# Nanobody variants against the glycerol uptake operon antiterminator regulatory protein

The target was the glycerol uptake operon antiterminator regulatory protein from Bacillales: MPFNGQQMLPAIRSMKDFDKMLKYPFHYGVFLDLHVGMLKSVFDYARSKNREMFLHLDLIHGLSSDEHATEYICQTIRPYGIISTRGSVIKKARQLGVRAIMRTFVIDSSALERSIQLIHKTDPDYIEVLPGVVPKVIERIRMETGKPIIAGGLIDTTEEVDLAIKAGASAITSSSTALWEMYTPK

The starting nanobody, numbered sequentially along its chain, was: EVQVVESGGGLVQPGGSLRLSCAASGFPSSTIIIAFGWYRQAPGNQHERVAIILLNGVTIYPDSVKGRFTISRDNAKNTGYLQMNSLKSEDTAVYYCATFALDSGGSPHDYWGQGTQVTVSS

Modelled complex:
Amino acid sequence: MPFNGQQMLPAIRSMKDFDKMLKYPFHYGVFLDLHVGMLKSVFDYARSKNREMFLHLDLIHGLSSDEHATEYICQTIRPYGIISTRGSVIKKARQLGVRAIMRTFVIDSSALERSIQLIHKTDPDYIEVLPGVVPKVIERIRMETGKPIIAGGLIDTTEEVDLAIKAGASAITSSSTALWEMYTPK
Amino acid sequence: EVQVVESGGGLVQPGGSLRLSCAASGFPSSTIIIAFGWYRQAPGNQHERVAIILLNGVTIYPDSVKGRFTISRDNAKNTGYLQMNSLKSEDTAVYYCATFALDSGGSPHDYWGQGTQVTVSS
Repeated sequence: MPFNGQQMLPAIRSMKDFDKMLKYPFHYGVFLDLHVGMLKSVFDYARSKNREMFLHLDLIHGLSSDEHATEYICQTIRPYGIISTRGSVIKKARQLGVRAIMRTFVIDSSALERSIQLIHKTDPDYIEVLPGVVPKVIERIRMETGKPIIAGGLIDTTEEVDLAIKAGASAITSSSTALWEMYTPK
Repeated sequence: EVQVVESGGGLVQPGGSLRLSCAASGFPSSTIIIAFGWYRQAPGNQHERVAIILLNGVTIYPDSVKGRFTISRDNAKNTGYLQMNSLKSEDTAVYYCATFALDSGGSPHDYWGQGTQVTVSS
């Protein structure tokens, strides 16, 4: 069961948001929009609070998202896993034995087909599908790839979360504390 | 500099109609606007999303406005619209347009307007 059955992955853009996450029993979450210079202290702190955090490599200020940065981050920061839209990053993380989430933006049928082919080529551990409010796309990618799906982006309501899970998503990502409250692990 | 500007708000009687516009400009080249959204906030309440339209035309509405509000977008003009029909007093709020965009690196950003007042009163 992905993420030990945790269905909500808090998306954390600041230490204030991380402190909010700590008020809940979420074990897994995602860091994004952080500055490269704070990564070591942030991950050391998260681990000290018994939280296993993914890092969205493409969204780190001051860091190029490439295979060399991937190697550095995986060896020195050692996140629970990494998230990227870039095939080279996903491949490198997999080579290093680090959990990899391929983030895909599915804006039309051509983008969907290209995403499926890239997933097959790069063999990520998980797929994050954006926008997370189109259940048919979630279902299609799950069926075509056999990979666990994380739905993210533009999810605003509990109905939208429930539809994503019904379509086959194992978890959703969100920065909404209202949704965190509703999907707190027991 | 990215700018999101709402227009078309005003005072209207119950049962009336208004059309809101959301002009978005100043995006870097290579930016893809993946969605326009309309949100509202009445005094003392949290923001409520009342409509969103994706690049592929998919629309989502909460039950509170479904059948009365229609969102549309004109991609050539980077403009979103909200047609509001059969307005009720409970629709009184400040209405905000948001754009959700991907930059050239695939990073998402949201950009918000300053809001336009809609008042439904007899």

All structures and binding outcomes described here were predicted by computation, and none has been measured.

## Methionine in place of Leu55

The first mutant put methionine in place of Leu55, a residue in the binder's CDR2 that rested against the target's Ile107. The predictions suggested that this might leave the binder about as potent as the starting design. Methionine only grazed Ile107, so a snug fit there seemed to count for little. The starting design remained the current lead.

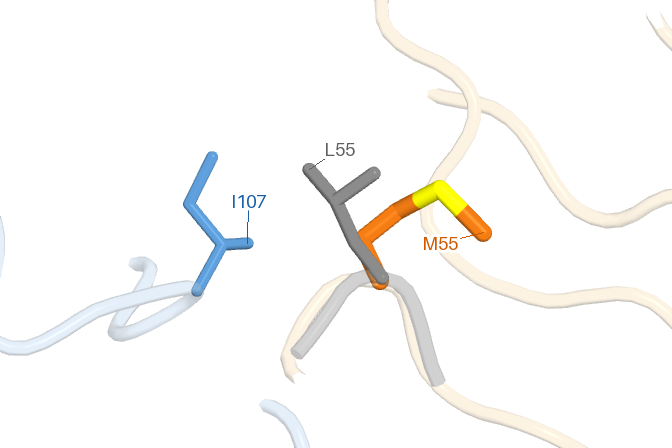
Methionine in place of Leu55 near the target's Ile107, with the old side chain gray, the new one orange and the target residue blue. Only one of the repeated predictions is pictured each time, with dashes for its possible hydrogen bonds; the text counts only contacts that most of the models share.

## Isoleucine in place of Leu102

In CDR3, isoleucine went in place of Leu102, which lay against the target's Phe105. The resulting binder was predicted to be about as tight as the current lead, and the change was not kept. The isoleucine could not be placed reliably, though its similar size and hydrophobicity may explain the tolerance.

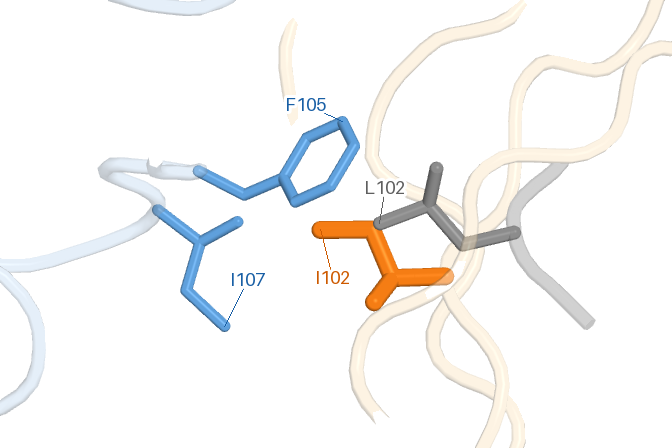
Isoleucine in place of Leu102, with the target's Phe105 and Ile107.

## Valine in place of Ile34, serine in place of Gly105

This mutant combined valine in place of Ile34 in CDR1 with serine in place of Gly105 in CDR3. The isoleucine had brushed the target's Ile107, and the glycine its Thr85 and Arg86. Modelled binding was weaker than for the current lead. Neither new residue had a well-defined position, so the contacts did not explain the loss.

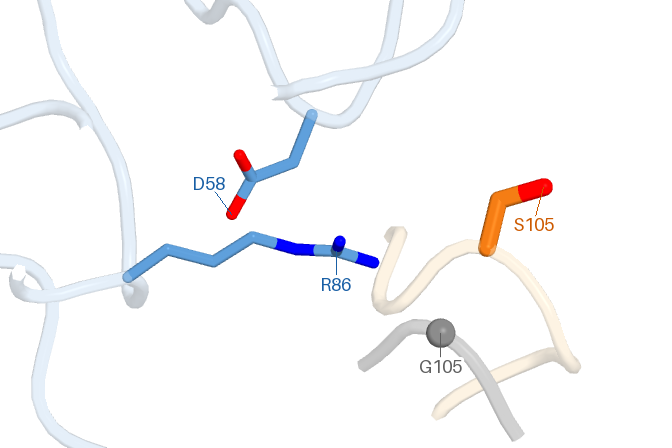
Serine in place of Gly105, with the target's Asp58 and Arg86.

## Methionine in place of Leu54, phenylalanine in place of Leu102

The binder next received methionine in place of Leu54 and phenylalanine in place of Leu102. Leu54, in CDR2, had lightly touched the target's Pro131, Val133, Val134 and Leu154, while Leu102 leaned on the target's Phe105. With both changes, predicted affinity fell. Neither side chain was modelled with confidence. One or both may have fitted these hydrophobic surfaces poorly, but their effects could not be separated.

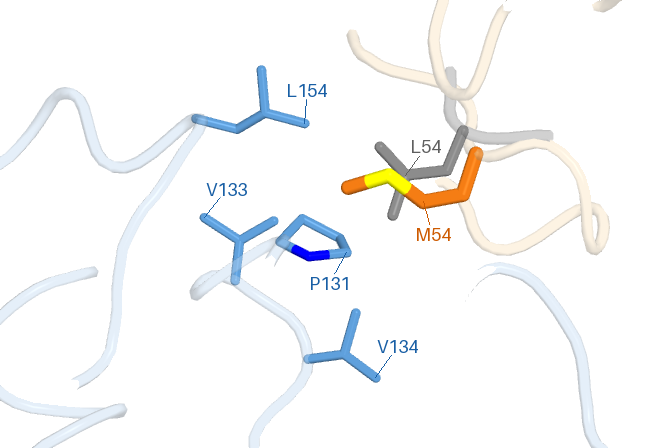
Methionine in place of Leu54, with the target's Pro131, Val133, Val134 and Leu154.

## Histidine in place of Phe100, arginine in place of Gly105

Two CDR3 changes came together: histidine in place of Phe100, which sat against the target's Leu154, and arginine in place of Gly105, which skimmed the target's Thr85 and Arg86. The computed verdict was a much better binder, and this mutant became the current lead.

His100 kept the contact with Leu154, while Arg105 hydrogen-bonded to the target's backbone at Asp58, Ile60 and Leu63. Arginine's long reach and multiple donors suit exposed backbone carbonyls. The binder also shifted, gaining hydrogen bonds from its Gly106 backbone to the target's Arg103, from Ser107 to the target's Asp33, and from its Pro108 backbone to the target's Arg13, although Pro108 no longer packed against Arg103. This polar network plausibly contributed, but the pair alone could not show how much each change mattered.

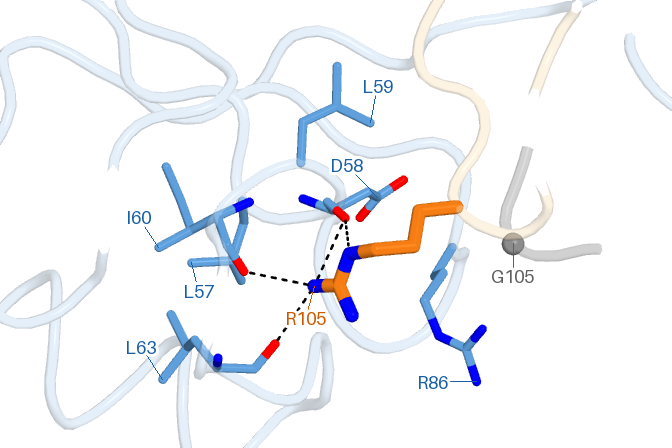
Arginine in place of Gly105, with target residues including Asp58, Ile60 and Leu63.

## Alanine in place of Ser107

Alanine went in place of Ser107, a CDR3 residue that hydrogen-bonded to the target's Asp33 and lay against its Leu59. The modelling suggested a more potent binder, and the change was carried into the current lead.

Ala107 kept the Leu59 contact. The binder's Arg105 now formed a salt bridge with Asp33 and gave up its bond to the target's Asp58 backbone. Removing the hydroxyl probably freed the aspartate for a charged partner, so losing a hydrogen bond may pay when a neighbor can make better use of the site.

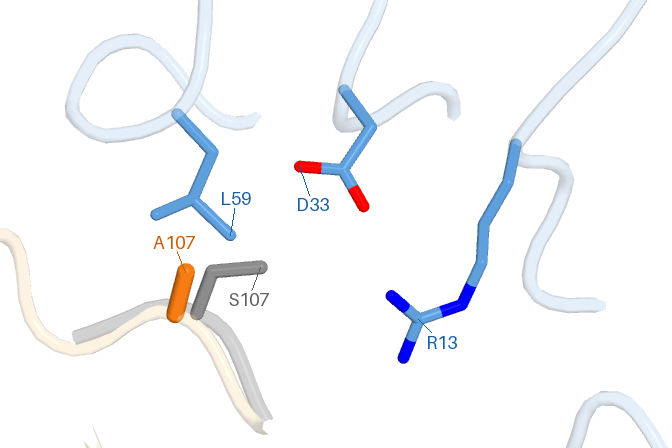
Alanine in place of Ser107, with the target's Arg13, Asp33 and Leu59.

## Proline in place of Ile34, phenylalanine in place of Arg105

Here the binder took proline in place of Ile34, which now grazed the target's Leu154, and phenylalanine in place of Arg105. Besides pairing with the target's Asp33, the arginine had packed against its Leu59 and bonded to that residue's backbone. The result was predicted to be a far looser binder than the current lead.

Neither replacement could be positioned with confidence. Phenylalanine cannot supply arginine's polar interactions, and proline may have distorted CDR1, so either could have been responsible.

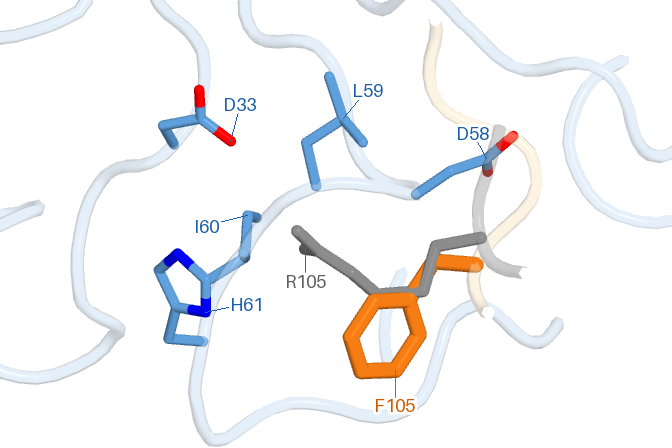
Phenylalanine in place of Arg105, with target residues including Asp33, Asp58 and Leu59.

## Valine in place of Ile60

In CDR2, valine went in place of Ile60, which rested on the target's Val133. This mutant was predicted to bind less strongly than the current lead. Valine, one carbon shorter, scarcely reached Val133, suggesting that this hydrophobic contact needed the full length of isoleucine.

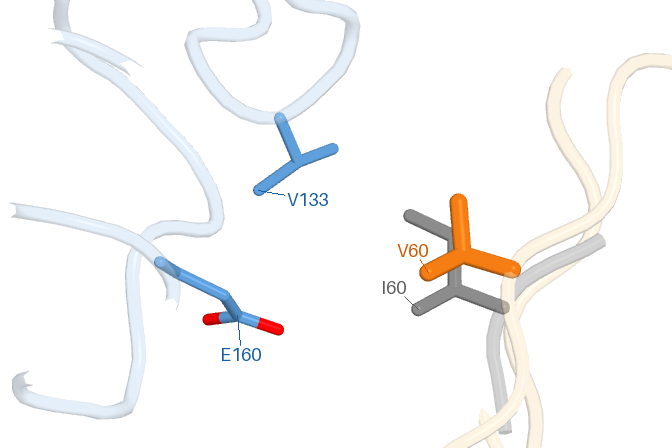
Valine in place of Ile60, with the target's Val133 and Glu160.

## Phenylalanine in place of His100

Phenylalanine in place of His100 restored the binder's starting residue at a position touching the target's Leu154. With this reversal, computed affinity fell sharply. Phenylalanine still lay against Leu154, so the contacts did not account for the difference. The mutant did isolate His100 as important in the current lead, perhaps because its smaller, polar ring better suited the shifted binding arrangement.

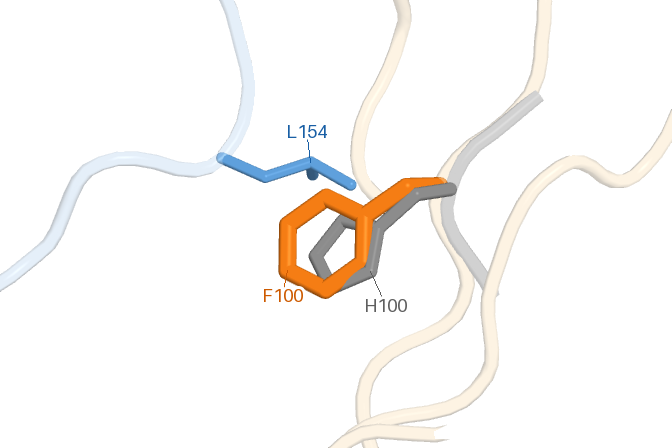
Phenylalanine in place of His100, with the target's Leu154.

## Tyrosine in place of Leu54

Tyrosine was tried in place of Leu54, the CDR2 residue that by now sat against the target's Pro131. The prediction pointed to a much worse binder than the current lead. No reliable placement emerged for the tyrosine, but a large ring bearing a hydroxyl may have been a poor match for the nonpolar space that leucine occupied.

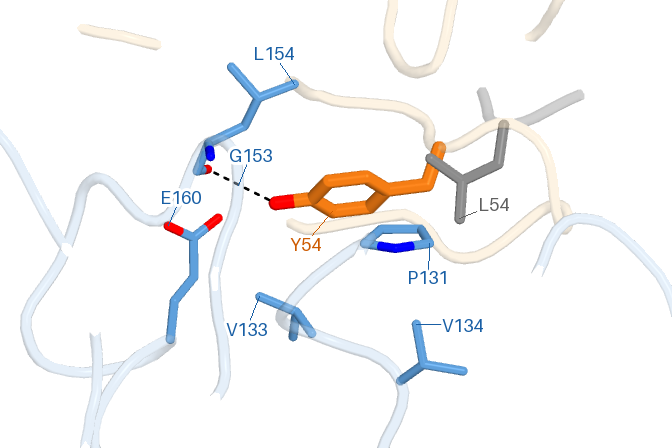
Tyrosine in place of Leu54, with target residues including Pro131, Val133, Val134 and Leu154.

## Methionine in place of His100

This mutant put methionine in place of His100, the CDR3 residue against the target's Leu154. It was predicted to make the binder less potent than the current lead.

Methionine reached the target's Phe105, Leu130, Pro131 and Gly153 as well as Leu154, and the binder moved. Its Tyr39 gained hydrogen bonds to the target's Leu154 backbone and Glu160, and its His47 bonded to the target's Asp156. In exchange, the binder's Arg49 lost its bond to the Leu154 backbone and its packing against Asp156, and its Ile52 came away from Leu154. Richer packing at one position apparently did not repay the disturbance elsewhere.

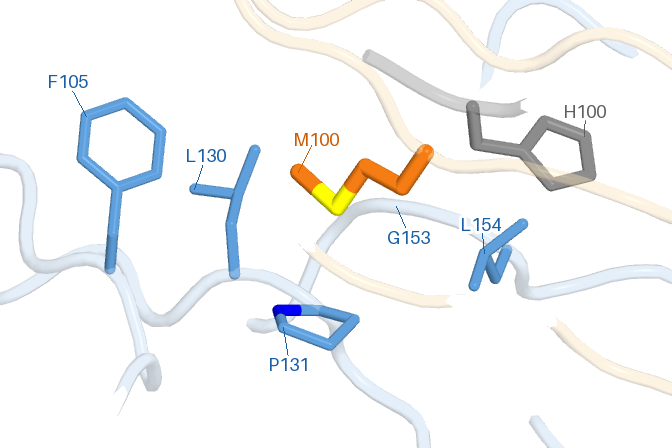
Methionine in place of His100, with the target's Phe105, Leu130, Pro131, Gly153 and Leu154.

## Valine in place of Arg105, glutamine in place of Pro108

CDR3 received valine in place of Arg105, the partner of the target's Asp33 and Leu59, and glutamine in place of Pro108, which leaned on the target's Arg13. The modelled binder was looser than the current lead.

Val105 made only glancing contact with the target's Asp58 and Arg86, as did Gln108 with the target's Arg13, Leu130 and Leu154. Losing the arginine's salt bridge and backbone bond was a likely cause, though the glutamine may have shared the blame.

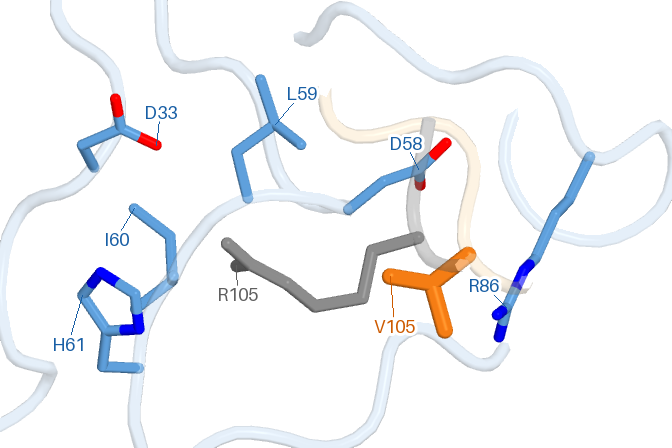
Valine in place of Arg105, with target residues including Asp33, Asp58, Leu59 and Arg86.

## Serine in place of Leu54, phenylalanine in place of Leu102

Serine in place of Leu54 was paired with phenylalanine in place of Leu102, replacing the binder's leucines against the target's Pro131 and Phe105, respectively. Predicted binding was far weaker than for the current lead. The positions of both new side chains were uncertain. Small, polar serine would be expected to forfeit leucine's packing, and position 54 had already proved sensitive alone, but a cost from phenylalanine could not be excluded.

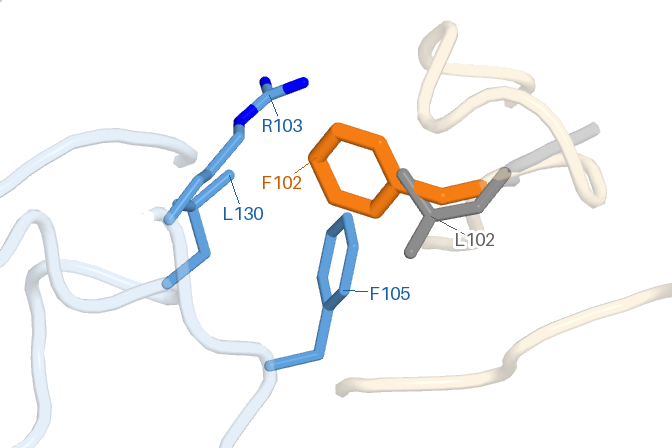
Phenylalanine in place of Leu102, with the target's Arg103, Phe105 and Leu130.

## Asparagine in place of His109

Asparagine went in place of His109, a CDR3 residue with no consistent contact with the target. Predicted affinity stayed about where it was, and the current lead was unchanged. Asparagine found no steady partner either, as expected for a position outside the working interface.

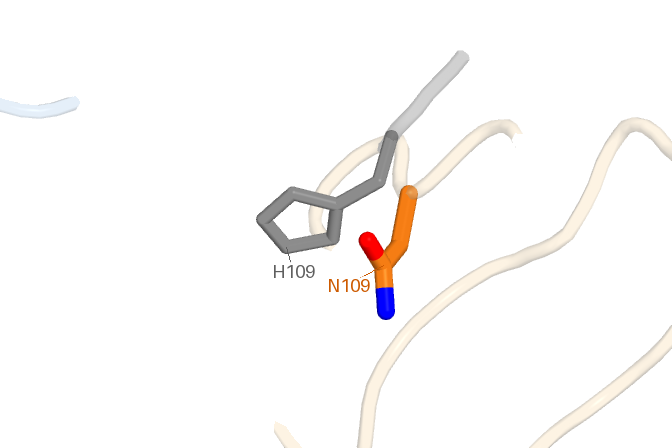
Asparagine in place of the binder's His109, with no target residue near enough to be drawn.

## Leucine in place of Gly106

The binder took leucine in place of Gly106, whose backbone hydrogen-bonded to the target's Arg103. By the prediction this was probably a neutral change, and it was not kept. Leu106 preserved the bond and added packing against the target's Phe105. A main-chain bond needs no particular side chain, which may explain the tolerance, while the extra packing brought no evident benefit.

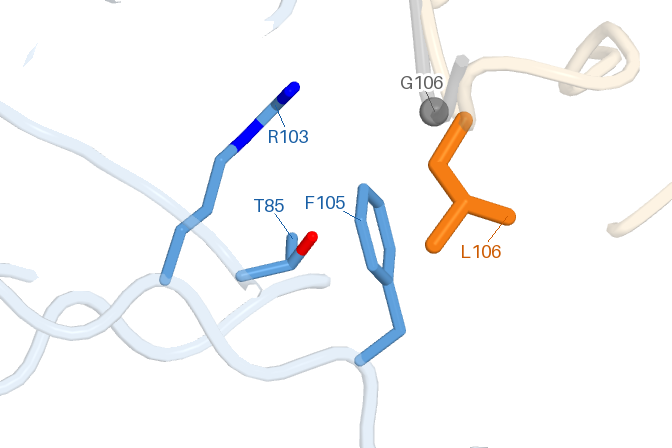
Leucine in place of Gly106, with the target's Thr85, Arg103 and Phe105.

## Tyrosines in place of Leu102 and Gly106

This mutant carried tyrosine in place of both Leu102, which touched the target's Phe105, and Gly106, with its backbone bond to the target's Arg103. The pair was predicted to leave the binder about as potent as the current lead, and was set aside.

Both rings lay against Phe105, Tyr102 also reached the target's Leu130, and the backbone bond survived. The binder's Ile34 gained packing against the target's Ile107, but Arg105 lost its salt bridge to the target's Asp33. The gains and the loss may have cancelled out.

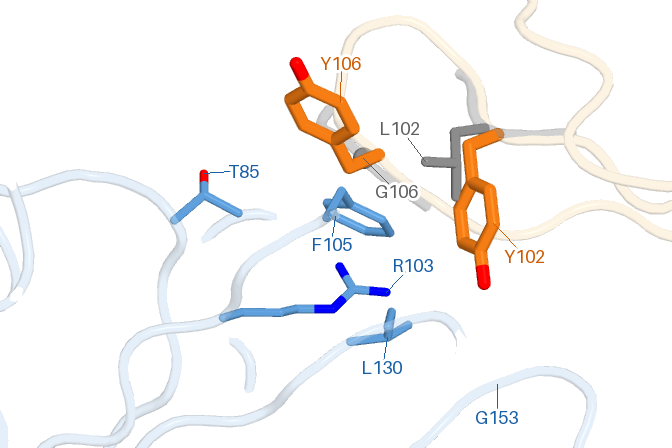
Tyrosines in place of Leu102 and Gly106, with target residues including Arg103, Phe105 and Leu130.

## Leucines in place of Ile52 and Pro108

Leucine went in place of Ile52 in CDR2, which rested on the target's Leu154, and in place of Pro108 in CDR3, which rested on the target's Arg13. The resulting binder was predicted to be tighter, and it became the current lead.

Leu52 kept the contact with Leu154, and Leu108 packed there too instead of against Arg13. Enclosing this hydrophobic target residue more fully from both loops was a plausible reason for the gain, although neither change was tested alone.

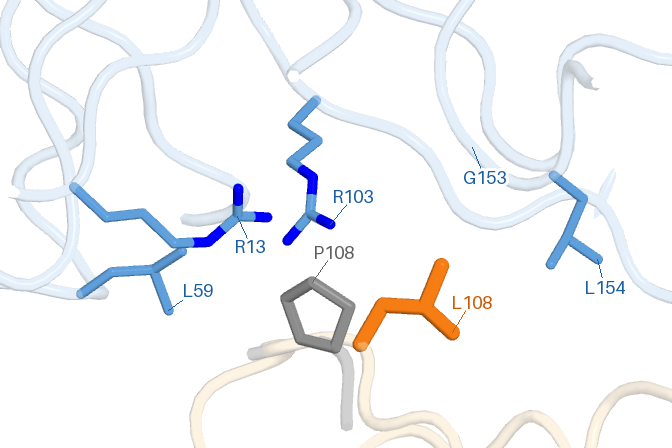
Leucine in place of Pro108, with target residues including Arg13 and Leu154.

## Aspartate in place of Asn56, threonine in place of Ile60

CDR2 received aspartate in place of Asn56, which brushed the target's Ile107, and threonine in place of Ile60, which sat on the target's Val133. The mutant was computed to bind less strongly than the current lead. Asp56 still only skimmed Ile107, and Thr60 hardly met Val133. As with valine, a shorter residue at position 60 probably cost packing, though the new negative charge may also have mattered.

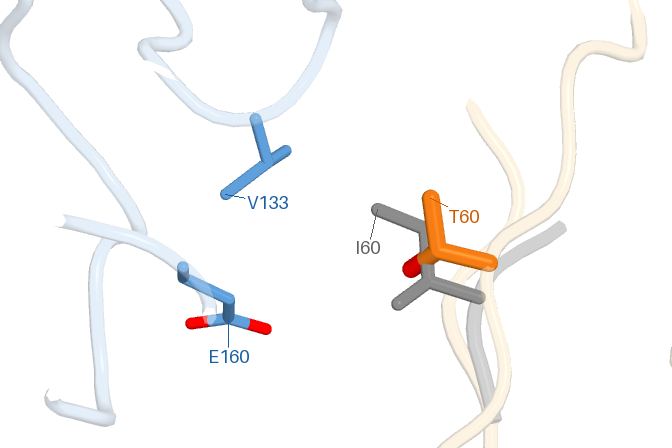
Threonine in place of Ile60, with the target's Val133 and Glu160.

## The resulting design and what the target wanted

The best design overall carried leucines in place of Ile52 and Pro108, histidine in place of Phe100, arginine in place of Gly105 and alanine in place of Ser107. It was predicted to bind far better than the start, with a confidently modelled interface.

Its sequence was: EVQVVESGGGLVQPGGSLRLSCAASGFPSSTIIIAFGWYRQAPGNQHERVALILLNGVTIYPDSVKGRFTISRDNAKNTGYLQMNSLKSEDTAVYYCATHALDSRGALHDYWGQGTQVTVSS

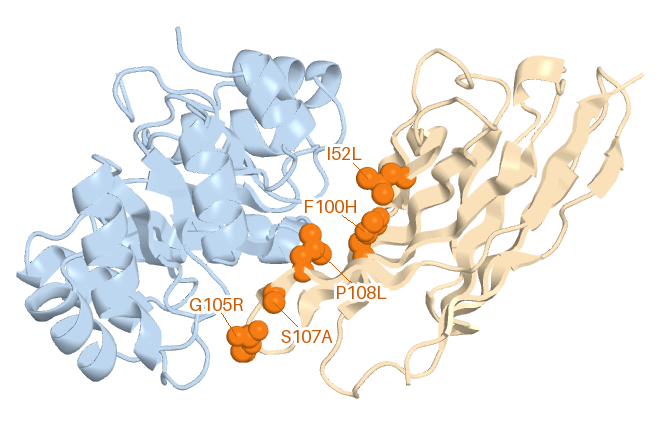
The whole final complex, with the target pale blue, the binder pale orange and the side chains that differ from the start as orange spheres.

The predictions favored a binder that surrounded the target's Leu154, with leucines at positions 52 and 108 and histidine at 100. The framework's Arg49 bonded to the backbone of that same leucine, lay against the target's Asp156 and paired with its Glu160. Nearby, well-sized aliphatic side chains were preferred, with Leu54 on the target's Pro131 and Ile60 on its Val133.

On the polar side, they favored arginine at binder position 105, engaging the target's Asp33 and Leu59 backbone, with alanine at 107 leaving the aspartate available. Binder position 106 held the target's Arg103 through its backbone and accepted larger side chains, while positions 55, 102 and 109 tolerated modest changes. The predictions argued against replacing the binder's Leu54, shortening Ile60, putting phenylalanine or methionine at 100 and, on the evidence of paired changes only, giving up Arg105 for a hydrophobic residue.